Researcher: The surface our nanobody covers is a helix lined with glutamates and hydrophobic residues, along with neighbouring loops and helices that carry lysines. It belongs to a nickel ABC transporter ATP-binding protein from Paenibacillaceae.

Target: MSLLVVNQVTKTYGSSGWSRTGKQAGSGVTDVTFQVEPGMCLGILGESGAGKSTLGKIVLGLLPPDSGSVGFQGMDLYRSDRHTRKRLRRDLQVVFQDCYSAVNPRMTVKQIIGEPLRNYERLSAKEEKLVIAELLETVGLATTDMEKMPDQMSGGQLQRVNIARAIALKPKMIVLDEPVSSLDMIVQKQILYHLRELKEKIGLSYLFISHDVLAVNVLSDEVAIIERGRIVETMETAHMFHCVHPASKRIIHG

Starting nanobody: EVQLVESGGGLVQPGGSLTLSCAASGFTVSTNIMAWYRQAPGKKRELVAGILTDGTTLYMDSVKGRFTISRDNAKNSVYLQMNSLRAEDTAVYYCAARSLRVGSGDYWGQGTLVTVSS

Computed backbone of the complex, before any changes:
Amino acid sequence: MSLLVVNQVTKTYGSSGWSRTGKQAGSGVTDVTFQVEPGMCLGILGESGAGKSTLGKIVLGLLPPDSGSVGFQGMDLYRSDRHTRKRLRRDLQVVFQDCYSAVNPRMTVKQIIGEPLRNYERLSAKEEKLVIAELLETVGLATTDMEKMPDQMSGGQLQRVNIARAIALKPKMIVLDEPVSSLDMIVQKQILYHLRELKEKIGLSYLFISHDVLAVNVLSDEVAIIERGRIVETMETAHMFHCVHPASKRIIHG
Amino acid sequence: EVQLVESGGGLVQPGGSLTLSCAASGFTVSTNIMAWYRQAPGKKRELVAGILTDGTTLYMDSVKGRFTISRDNAKNSVYLQMNSLRAEDTAVYYCAARSLRVGSGDYWGQGTLVTVSS
């Protein structure tokens, strides 16, 4: 049984691109269908403005689509009751692009990673510390880092903290929304290989949203090409350089 | 398959000492965070001591200074040395390891009973 099923999802914004705040609405998606199997990483590869951000929000349960459905663990993410939705959200976590804006700068690393634990679990302070220590070691940080503030950490270290926070509740799936785009090239590679190791070691599933062909090639098992809000081709990553759709050829071959 | 087997429990007088052992198979204790928990009758299971992979130890306040957690990497085992035992230390003691693997729970032993009685 597939872990995530996105079926014929459409989200459009008004013809003017107008919103209540006066800002242009994000790019929409039309008739988007795909699945993610347990233990697999599906890459969503597309250029800026192709609908990736909107799709990410829809998958995370943050933006209801106009039509279609999003199933996670066999349950509809938007049409389930409140109790079921809370349980599904526990198993579906996110790592965002900007590691610094994703954290409260006045929280220690311990407080950042511990936040989901405090919201969903009833652990003693000693138990929470033990769990946070495990999470830090899992993401390749020292357990002594738990007392540090975000401004005492490099961007790569802080993104590892965000990954630790995302795995804290033992989720089944993580949406990786441009997770390395704000980092320098050497650090990007380190984080991508680490995410690949975590997938294999822990058995996580990913939806990896990116504009970077090389990053998708490193991390994804399958790739879906998104252009102008539509999935135009889906293929195994091992075969992505033999893609057939004109949009896929432009994005992958350049 | 992961297995944790506790031993060393028994009856002891107040002020006495006891050493609990936890033999692990199916994983390596030196690369995992290991812990001892206890559950007294009618109470919730509570963390007693933990040992991190770097050797750092953590104790609940009521046992600090009396109990010592340690590990022996060659025997793939974890120990709890309990000194100056008190009646309130009476409980079933469990060895545990946390698992992050999807679809797995944490790993627990079957428990060993410690009775401190006068």
């Amino acid at each position: 049984m597939s872990l995530l099923v996105v079926n014929q999802v459409t989200k459009t914004y008004g013809s003017s691109g107008w919103s209540r705040t006066g800002k242009q609405a994000g790019s929409g998606v039309t008739d988007v269908t795909f699945q993610v199997e347990p233990g697999m990483c599906l890459g969503i590869l597309g250029e800026s403005g192709a609908g990736k951000s909107t799709l990410g929000k829809i998958v995370l349960g943050l933006l209801p689509p106009d039509s279609g459905s999003v199933g996670f663990q066999g349950m509809d993410l938007y049409r389930s009751d409140r109790h079921t939705r809370k349980r599904l959200r526990r198993d579906l976590q996110v790592v965002f692009q900007d590691c610094y804006s994703a954290v409260n700068p006045r929280m220690t690393v311990k407080q950042i990673i511990g936040e989901p634990l405090r919201n969903y679990e009833r652990l003693s302070a000693k138990e929470e510390k033990l769990v946070i220590a495990e999470l830090l070691e899992t993401v390749g940080l020292a357990t002594t880092d738990m007392e540090k503030m975000p401004d005492q950490m490099s961007g790569g270290q802080l993104q590892r903290v965000n990954i630790a926070r995302a795995i804290a509740l033992k989720p089944k799936m993580i949406v990786l929304d441009e997770p390395v785009s704000s980092l320098d090239m050497i650090v990007q590679k380190q984080i991508l290989y680490h995410l690949r190791e975590l997938k294999e070691k822990i058995g996580l599933s990913y939806l990896f949203i990116s504009h970077d062909v090389l990053a998708v090639n490193v991390l994804s098992d399958e790739v879906a090409i998104i252009e102008r809000g539509r999935i135009v081709e889906t293929m195994e990553t091992a075969h992505m350089f033999h893609c057939v759709h004109p949009a896929s050829k432009r994005i992958i071959h350049g | 398959e992961v297995q944790l087997v506790e031993s060393g429990g028994g009856l002891v007088q107040p002020g006495g000492s006891l050493t609990l052992s936890c033999a692990a198979s199916g994983f390596t204790v030196s690369t995992n965070i290991m812990a001892w928990y206890r559950q007294a009758p009618g109470k919730k299971r509570e963390l007693v001591a933990g040992i991190l992979t770097d050797g750092t130890t953590l104790y609940m306040d009521s046992v600090k200074g009396r109990f010592t957690i340690s590990r022996d990497n060659a025997k793939n085992s974890v120990y709890l040395q309990m000194n100056s035992l008190r009646a309130e230390d009476t409980a079933v003691y469990y060895c545990a390891a946390r698992s992050l693997r999807v679809g797995s729970g944490d790993y627990w032993g079957q428990g060993t009973l410690v009775t401190v009685s006068s």

Modeller: The structures and binding effects discussed here are all computed, and none is measured. Numbering is sequential along each chain, with no antibody scheme. Each mutant is built on and compared with the incumbent, the best design so far.

Researcher: What happens with p.Leu52Trp in CDR2 and p.Arg98Ile in CDR3?

Modeller: The pair is predicted to impair binding. Leu52 rests against target Ala133 and Thr143, while Arg98 forms a salt bridge with target Glu134. Isoleucine cannot keep that bridge, and tryptophan may be too bulky, but the mutant cannot be placed reliably enough to tell what matters.

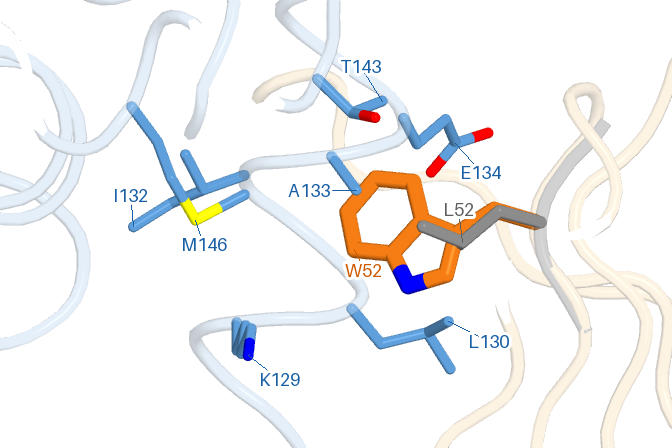
The p.Leu52Trp site, overlaid on the earlier pose, with the old side chain gray, the new one orange, and target residues including Ala133 and Thr143 blue. Only one of the repeated predictions is pictured each time, with dashes for its possible hydrogen bonds; only those that persist from model to model count as bonds in the text.

Researcher: And p.Leu100Lys with p.Arg101Phe, both in CDR3?

Modeller: The modelled interaction gets weaker. Leu100 nestles among target Glu134, Thr138, Lys170 and Ile202, and Arg101 hydrogen-bonds to the backbone of target Lys201. The new contacts are uncertain, though partly burying a lysine could be costly, and a phenyl ring cannot donate that bond.

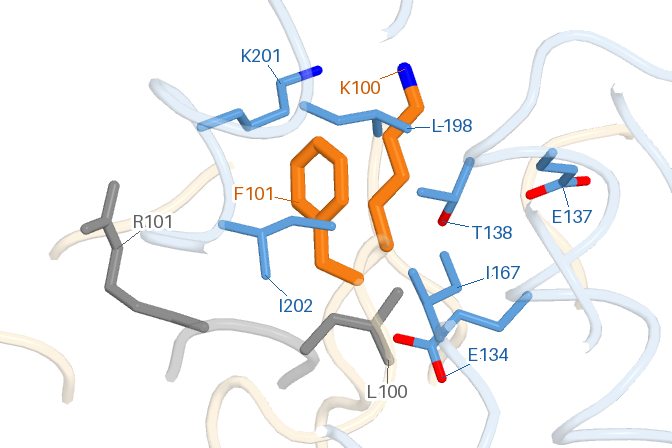
Mutations p.Leu100Lys and p.Arg101Phe, overlaid on the earlier pose near target Thr138, Lys201 and Ile202.

Researcher: What about p.Arg101Leu and p.Val102Trp in the same loop?

Modeller: By the model, this mutant is less likely to bind. Val102 fits against target Lys172, Ile202, Gly203 and Leu204, pairing its backbone with that of Ile202. Tryptophan may overfill this space, while leucine lacks Arg101's hydrogen-bonding side chain. No dependable arrangement emerges to confirm either idea.

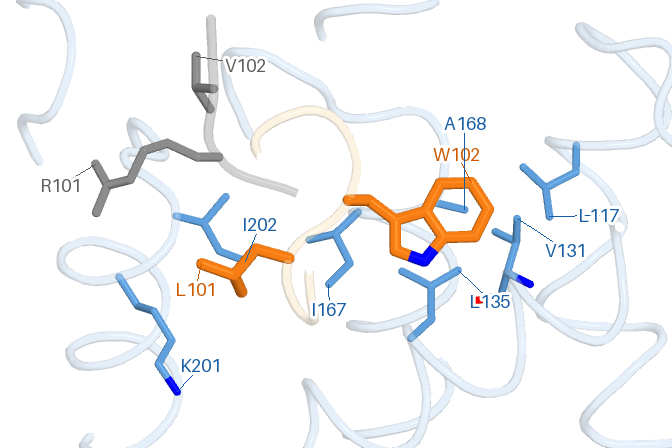
Mutations p.Arg101Leu and p.Val102Trp, overlaid on the earlier pose with target Val131, Leu135, Lys201 and Ile202.

Researcher: How do p.Tyr59Arg in CDR2 and p.Arg98Lys fare?

Modeller: They are predicted to impair binding. Tyr59 only grazes target Lys126, and lysine retains the charge that Arg98 offers target Glu134. Arginine's reach and shape may matter, but the mutant's placement is unclear, and either mutation could be responsible.

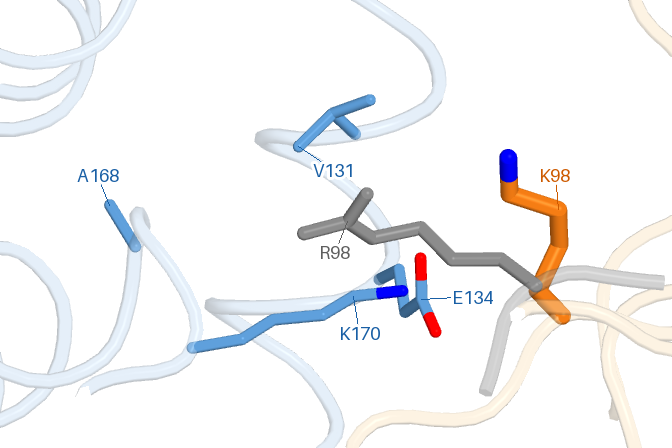
The p.Arg98Lys site with target Val131, Glu134, Ala168 and Lys170.

Researcher: Suppose we combine p.Arg98Val and p.Val102Thr?

Modeller: Binding becomes less likely, by the model. Valine cannot replace Arg98's bridge to target Glu134, and threonine brings a hydroxyl to where Val102 meets target Ile202 and Leu204. Both are plausible costs, although the resulting geometry is unresolved.

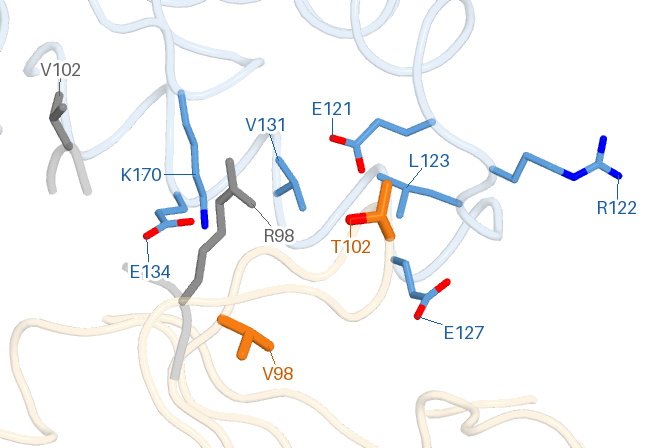
Mutations p.Arg98Val and p.Val102Thr, overlaid on the earlier pose with target Glu121, Val131, Glu134 and Lys170.

Researcher: What comes of p.Asp54Arg in CDR2 with p.Ser99Thr in CDR3?

Modeller: The modelled interaction gets much stronger, making this the incumbent. Asp54 holds a negative charge near target Glu137, whereas arginine lies against that glutamate. Relief of repulsion is a likely contributor, despite target Lys201 nearby, though neither mutation is tested alone. Thr99 keeps serine's backbone bond to target Lys170. Elsewhere, binder Tyr37 gains a hydrogen bond to target Glu127, and binder Thr53 trades its bond to Glu137 for a backbone bond to target Glu134.

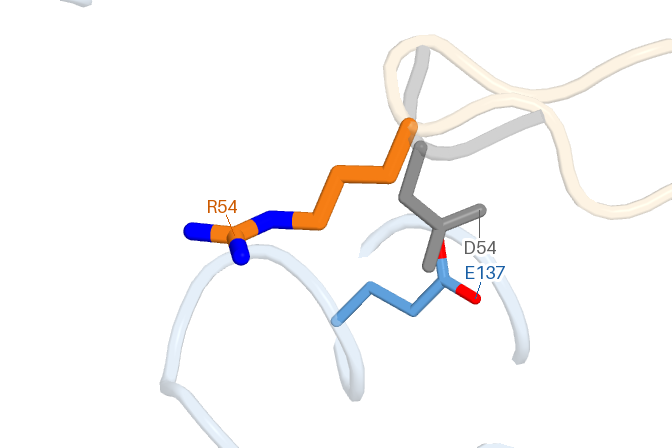
The p.Asp54Arg site beside target Glu137, with the earlier binder overlaid on the mutant's pose.

Researcher: And p.Leu58Tyr in CDR2 with the reversion p.Thr99Ser?

Modeller: Together they are predicted to improve binding, and both join Arg54 in the new incumbent. Leu58 touches target Lys129 and Leu130; tyrosine covers Leu130 and Ala133, perhaps suiting that nonpolar stretch of helix. Ser99 retains the backbone bond to target Lys170. Binder Ile33 gains contact with target Val131, and binder Ser104 a hydrogen bond to Lys170. Against that, binder Asp61 loses its salt bridge to target Lys126, and binder Arg98 sits near Lys170's like charge.

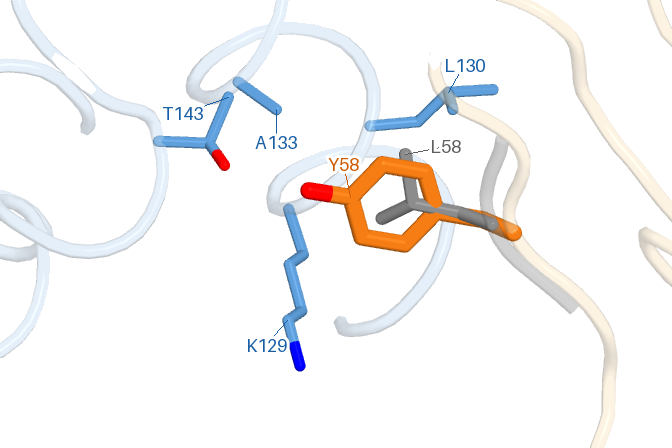
The p.Leu58Tyr site with target Lys129, Leu130, Ala133 and Thr143.

Researcher: What do p.Leu100Trp and p.Ser104Phe do in CDR3?

Modeller: They make binding far less likely, by the model. Tryptophan reaches target Lys170 but gives up Leu100's contacts with target Thr138 and Ile202. Phe104 loses serine's hydrogen bonds to Lys170 and finds no lasting partner. Binder Val102 also slips off target Pro171 and Lys172, suggesting that the added bulk displaces the loop.

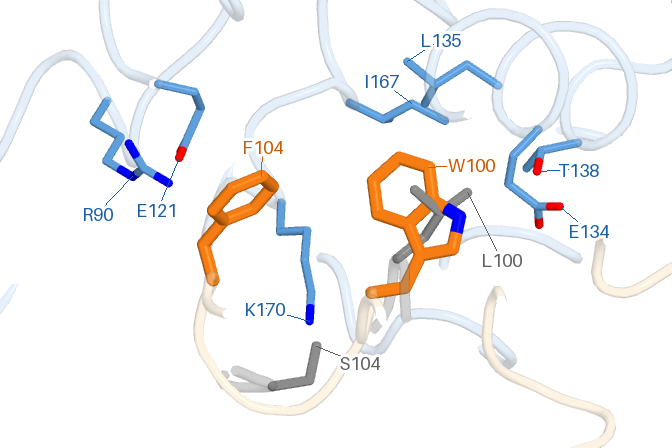
Mutations p.Leu100Trp and p.Ser104Phe with target Glu134, Leu135, Thr138 and Lys170.

Researcher: How about p.Thr53Ser in CDR2 with p.Arg98Phe?

Modeller: The modelled interaction weakens. Serine keeps Thr53's hydrogen bonds to target Glu134 but loses the packing against it. In this incumbent, Arg98 bridges to target Glu121 and leans on target Val131, while phenylalanine makes no stable contact. Binder Asp61 regains its bridge to target Lys126, apparently without making up the loss.

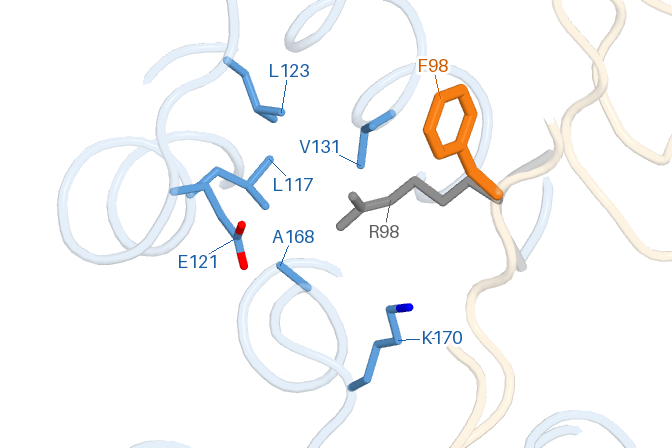
The p.Arg98Phe site with target Glu121, Val131 and Lys170.

Researcher: What is the prediction for p.Leu100Phe with p.Val102Tyr?

Modeller: They are predicted to impair binding severely. Phe100 shifts from target Thr138 and Ile202 toward Val131 and Ala168. Tyr102 keeps the backbone pairing and adds a hydrogen bond to target Gln73, but of valine's packing partners only target Lys172 remains. The rings seem to fit these spaces less well than the aliphatic side chains.

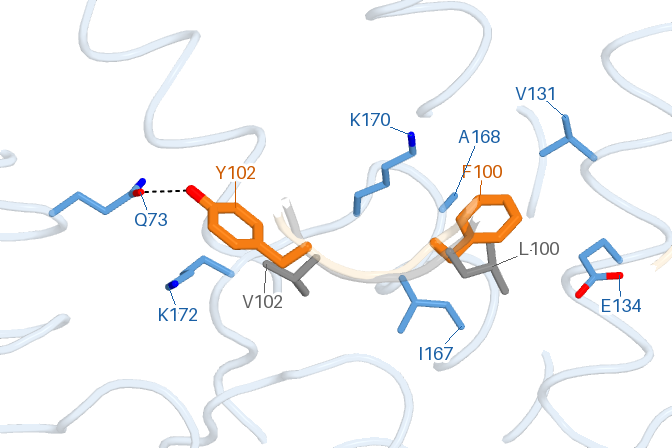
Mutations p.Leu100Phe and p.Val102Tyr with target Gln73, Val131, Ala168 and Lys172.

Researcher: And p.Arg54His with p.Arg98Tyr?

Modeller: By the model, that mutant is much less likely to bind. His54 still touches target Glu137, and Tyr98 lies against target Val131 and Lys170, but the bridge to target Glu121 is gone. Histidine is mostly neutral, so both mutations remove positive charge near glutamates, which may explain the drop.

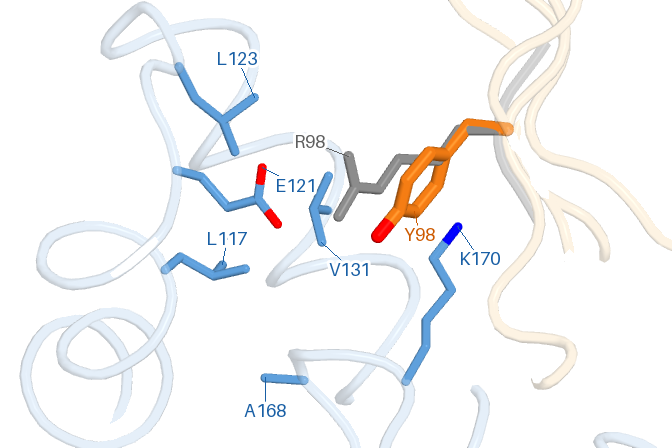
The p.Arg98Tyr site with target Glu121, Val131 and Lys170.

Researcher: What follows from p.Leu52Arg and p.Val102Phe?

Modeller: The modelled interaction gets far weaker. Arg52 preserves leucine's contacts with target Leu130, Ala133 and Glu134 and adds a salt bridge to target Glu137. However, Phe102 holds only target Lys172, losing even the backbone bond to Ile202, and binder Tyr58 leaves Leu130 and Ala133. The lost fit appears to outweigh the new charge pair.

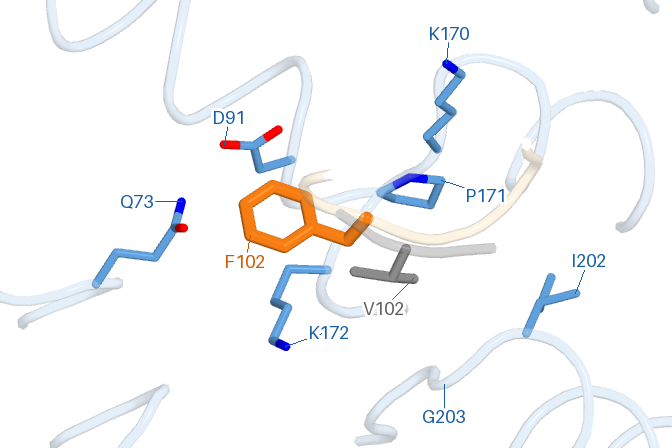
The p.Val102Phe site with target Pro171, Lys172, Ile202 and Gly203.

Researcher: Within CDR2, what about p.Thr56Arg with p.Tyr58Leu?

Modeller: Predicted binding is about the same, so the incumbent stays. Arg56 replaces threonine's hydrogen bond to target Glu137 with a salt bridge and also bonds to target Thr143. Leu58 exchanges target Ala133 for Lys129, and binder Asp61 again pairs with target Lys126. Gains and losses may cancel, or both mutations may matter little.

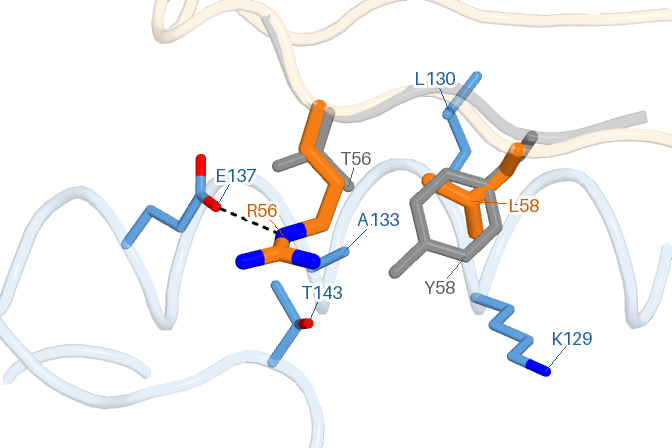
Mutations p.Thr56Arg and p.Tyr58Leu with target Lys129, Leu130, Ala133, Glu137 and Thr143.

Researcher: How does p.Arg54Tyr with p.Arg101Tyr compare?

Modeller: It is predicted to impair binding greatly. Tyr54 keeps contact with target Glu137 and adds Thr138, but carries no positive charge. Tyr101 rests on target Lys201 and Ile202 without arginine's hydrogen bond to the Lys201 backbone. Extra packing seems a poor substitute for those polar interactions.

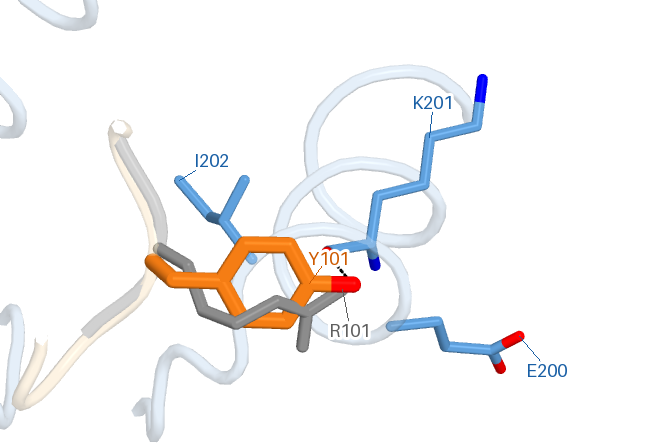
The p.Arg101Tyr site with target Glu200, Lys201 and Ile202.

Researcher: And p.Arg98His with p.Val102Pro?

Modeller: The model makes this mutant less likely to bind. His98 loses arginine's hold on target Glu121 and Val131. Proline preserves much of Val102's packing but has no amide hydrogen to donate, and both the backbone bond and the packing with target Ile202 disappear. Either loss could account for the result.

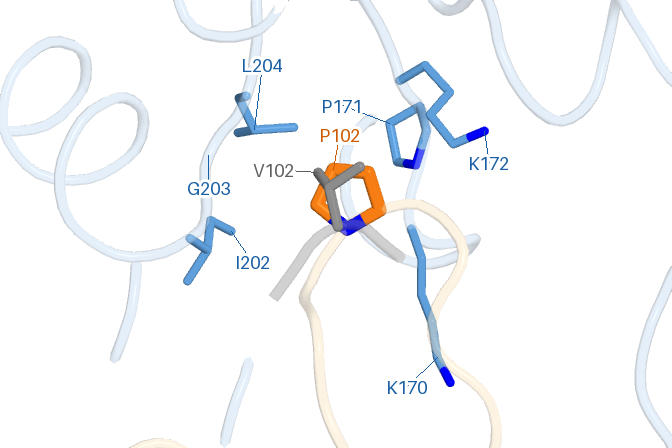
The p.Val102Pro site with target Pro171, Lys172, Ile202 and Leu204.

Researcher: What happens with p.Leu52Lys and p.Thr53Asn?

Modeller: The modelled interaction weakens sharply. Leu52 covers target Leu130, Ala133 and Glu134, while Thr53 both touches and hydrogen-bonds to Glu134. Changing both may unseat CDR2 from the helix, but without a trustworthy placement the contacts cannot settle the cause.

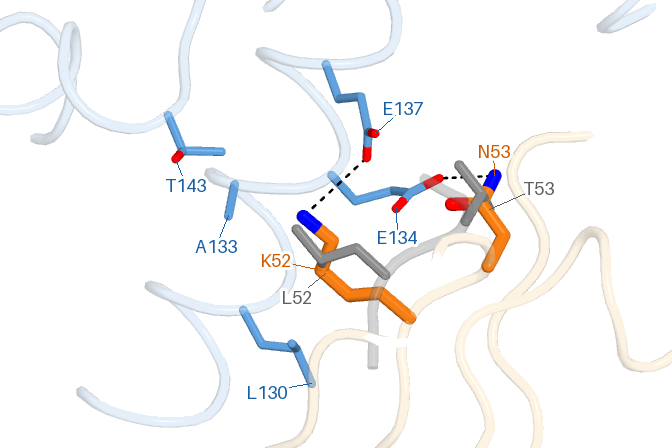
Mutations p.Leu52Lys and p.Thr53Asn with target Leu130, Ala133, Glu134 and Glu137.

Researcher: Which design comes out best overall?

Modeller: The one carrying p.Asp54Arg and p.Leu58Tyr, with Ser99 restored. It is predicted to bind far better than the starting nanobody, and its interface is modelled with confidence.

Final nanobody: EVQLVESGGGLVQPGGSLTLSCAASGFTVSTNIMAWYRQAPGKKRELVAGILTRGTTYYMDSVKGRFTISRDNAKNSVYLQMNSLRAEDTAVYYCAARSLRVGSGDYWGQGTLVTVSS

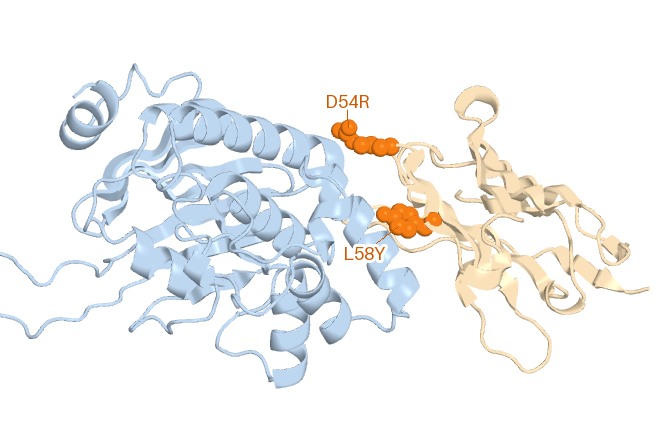
The whole final complex, with the target pale blue, the binder pale orange, and the side chains from p.Asp54Arg and p.Leu58Tyr as orange spheres.

Researcher: So what does this target want from a binder?

Modeller: The mutations come in pairs, so preferences at single positions are inferences. Along the target helix, the predictions favor arginine at binder position 54 beside Glu137, Thr53 hydrogen-bonding to Glu134, and Leu52 and Tyr58 covering Leu130 and Ala133. Leu58 does about as well when accompanied by Arg56. Binder Ile33, Tyr37 and Leu47 also line this helix, with alternatives untested.

In CDR3, they favor Arg98 within reach of a target glutamate, Leu100 against target Leu135, Thr138 and Ile202, and Arg101 bonding to the backbone of target Lys201. Binder position 102 suits a compact hydrophobic residue, valine, whose backbone can pair with target Ile202, while the small Ser99 and Ser104 hold target Lys170.

The predictions argue against an acidic residue beside target Glu137, against replacing the binder's arginines at 54, 98 and 101, and against proline at 102 or bulky aromatic rings at 100, 102 and 104.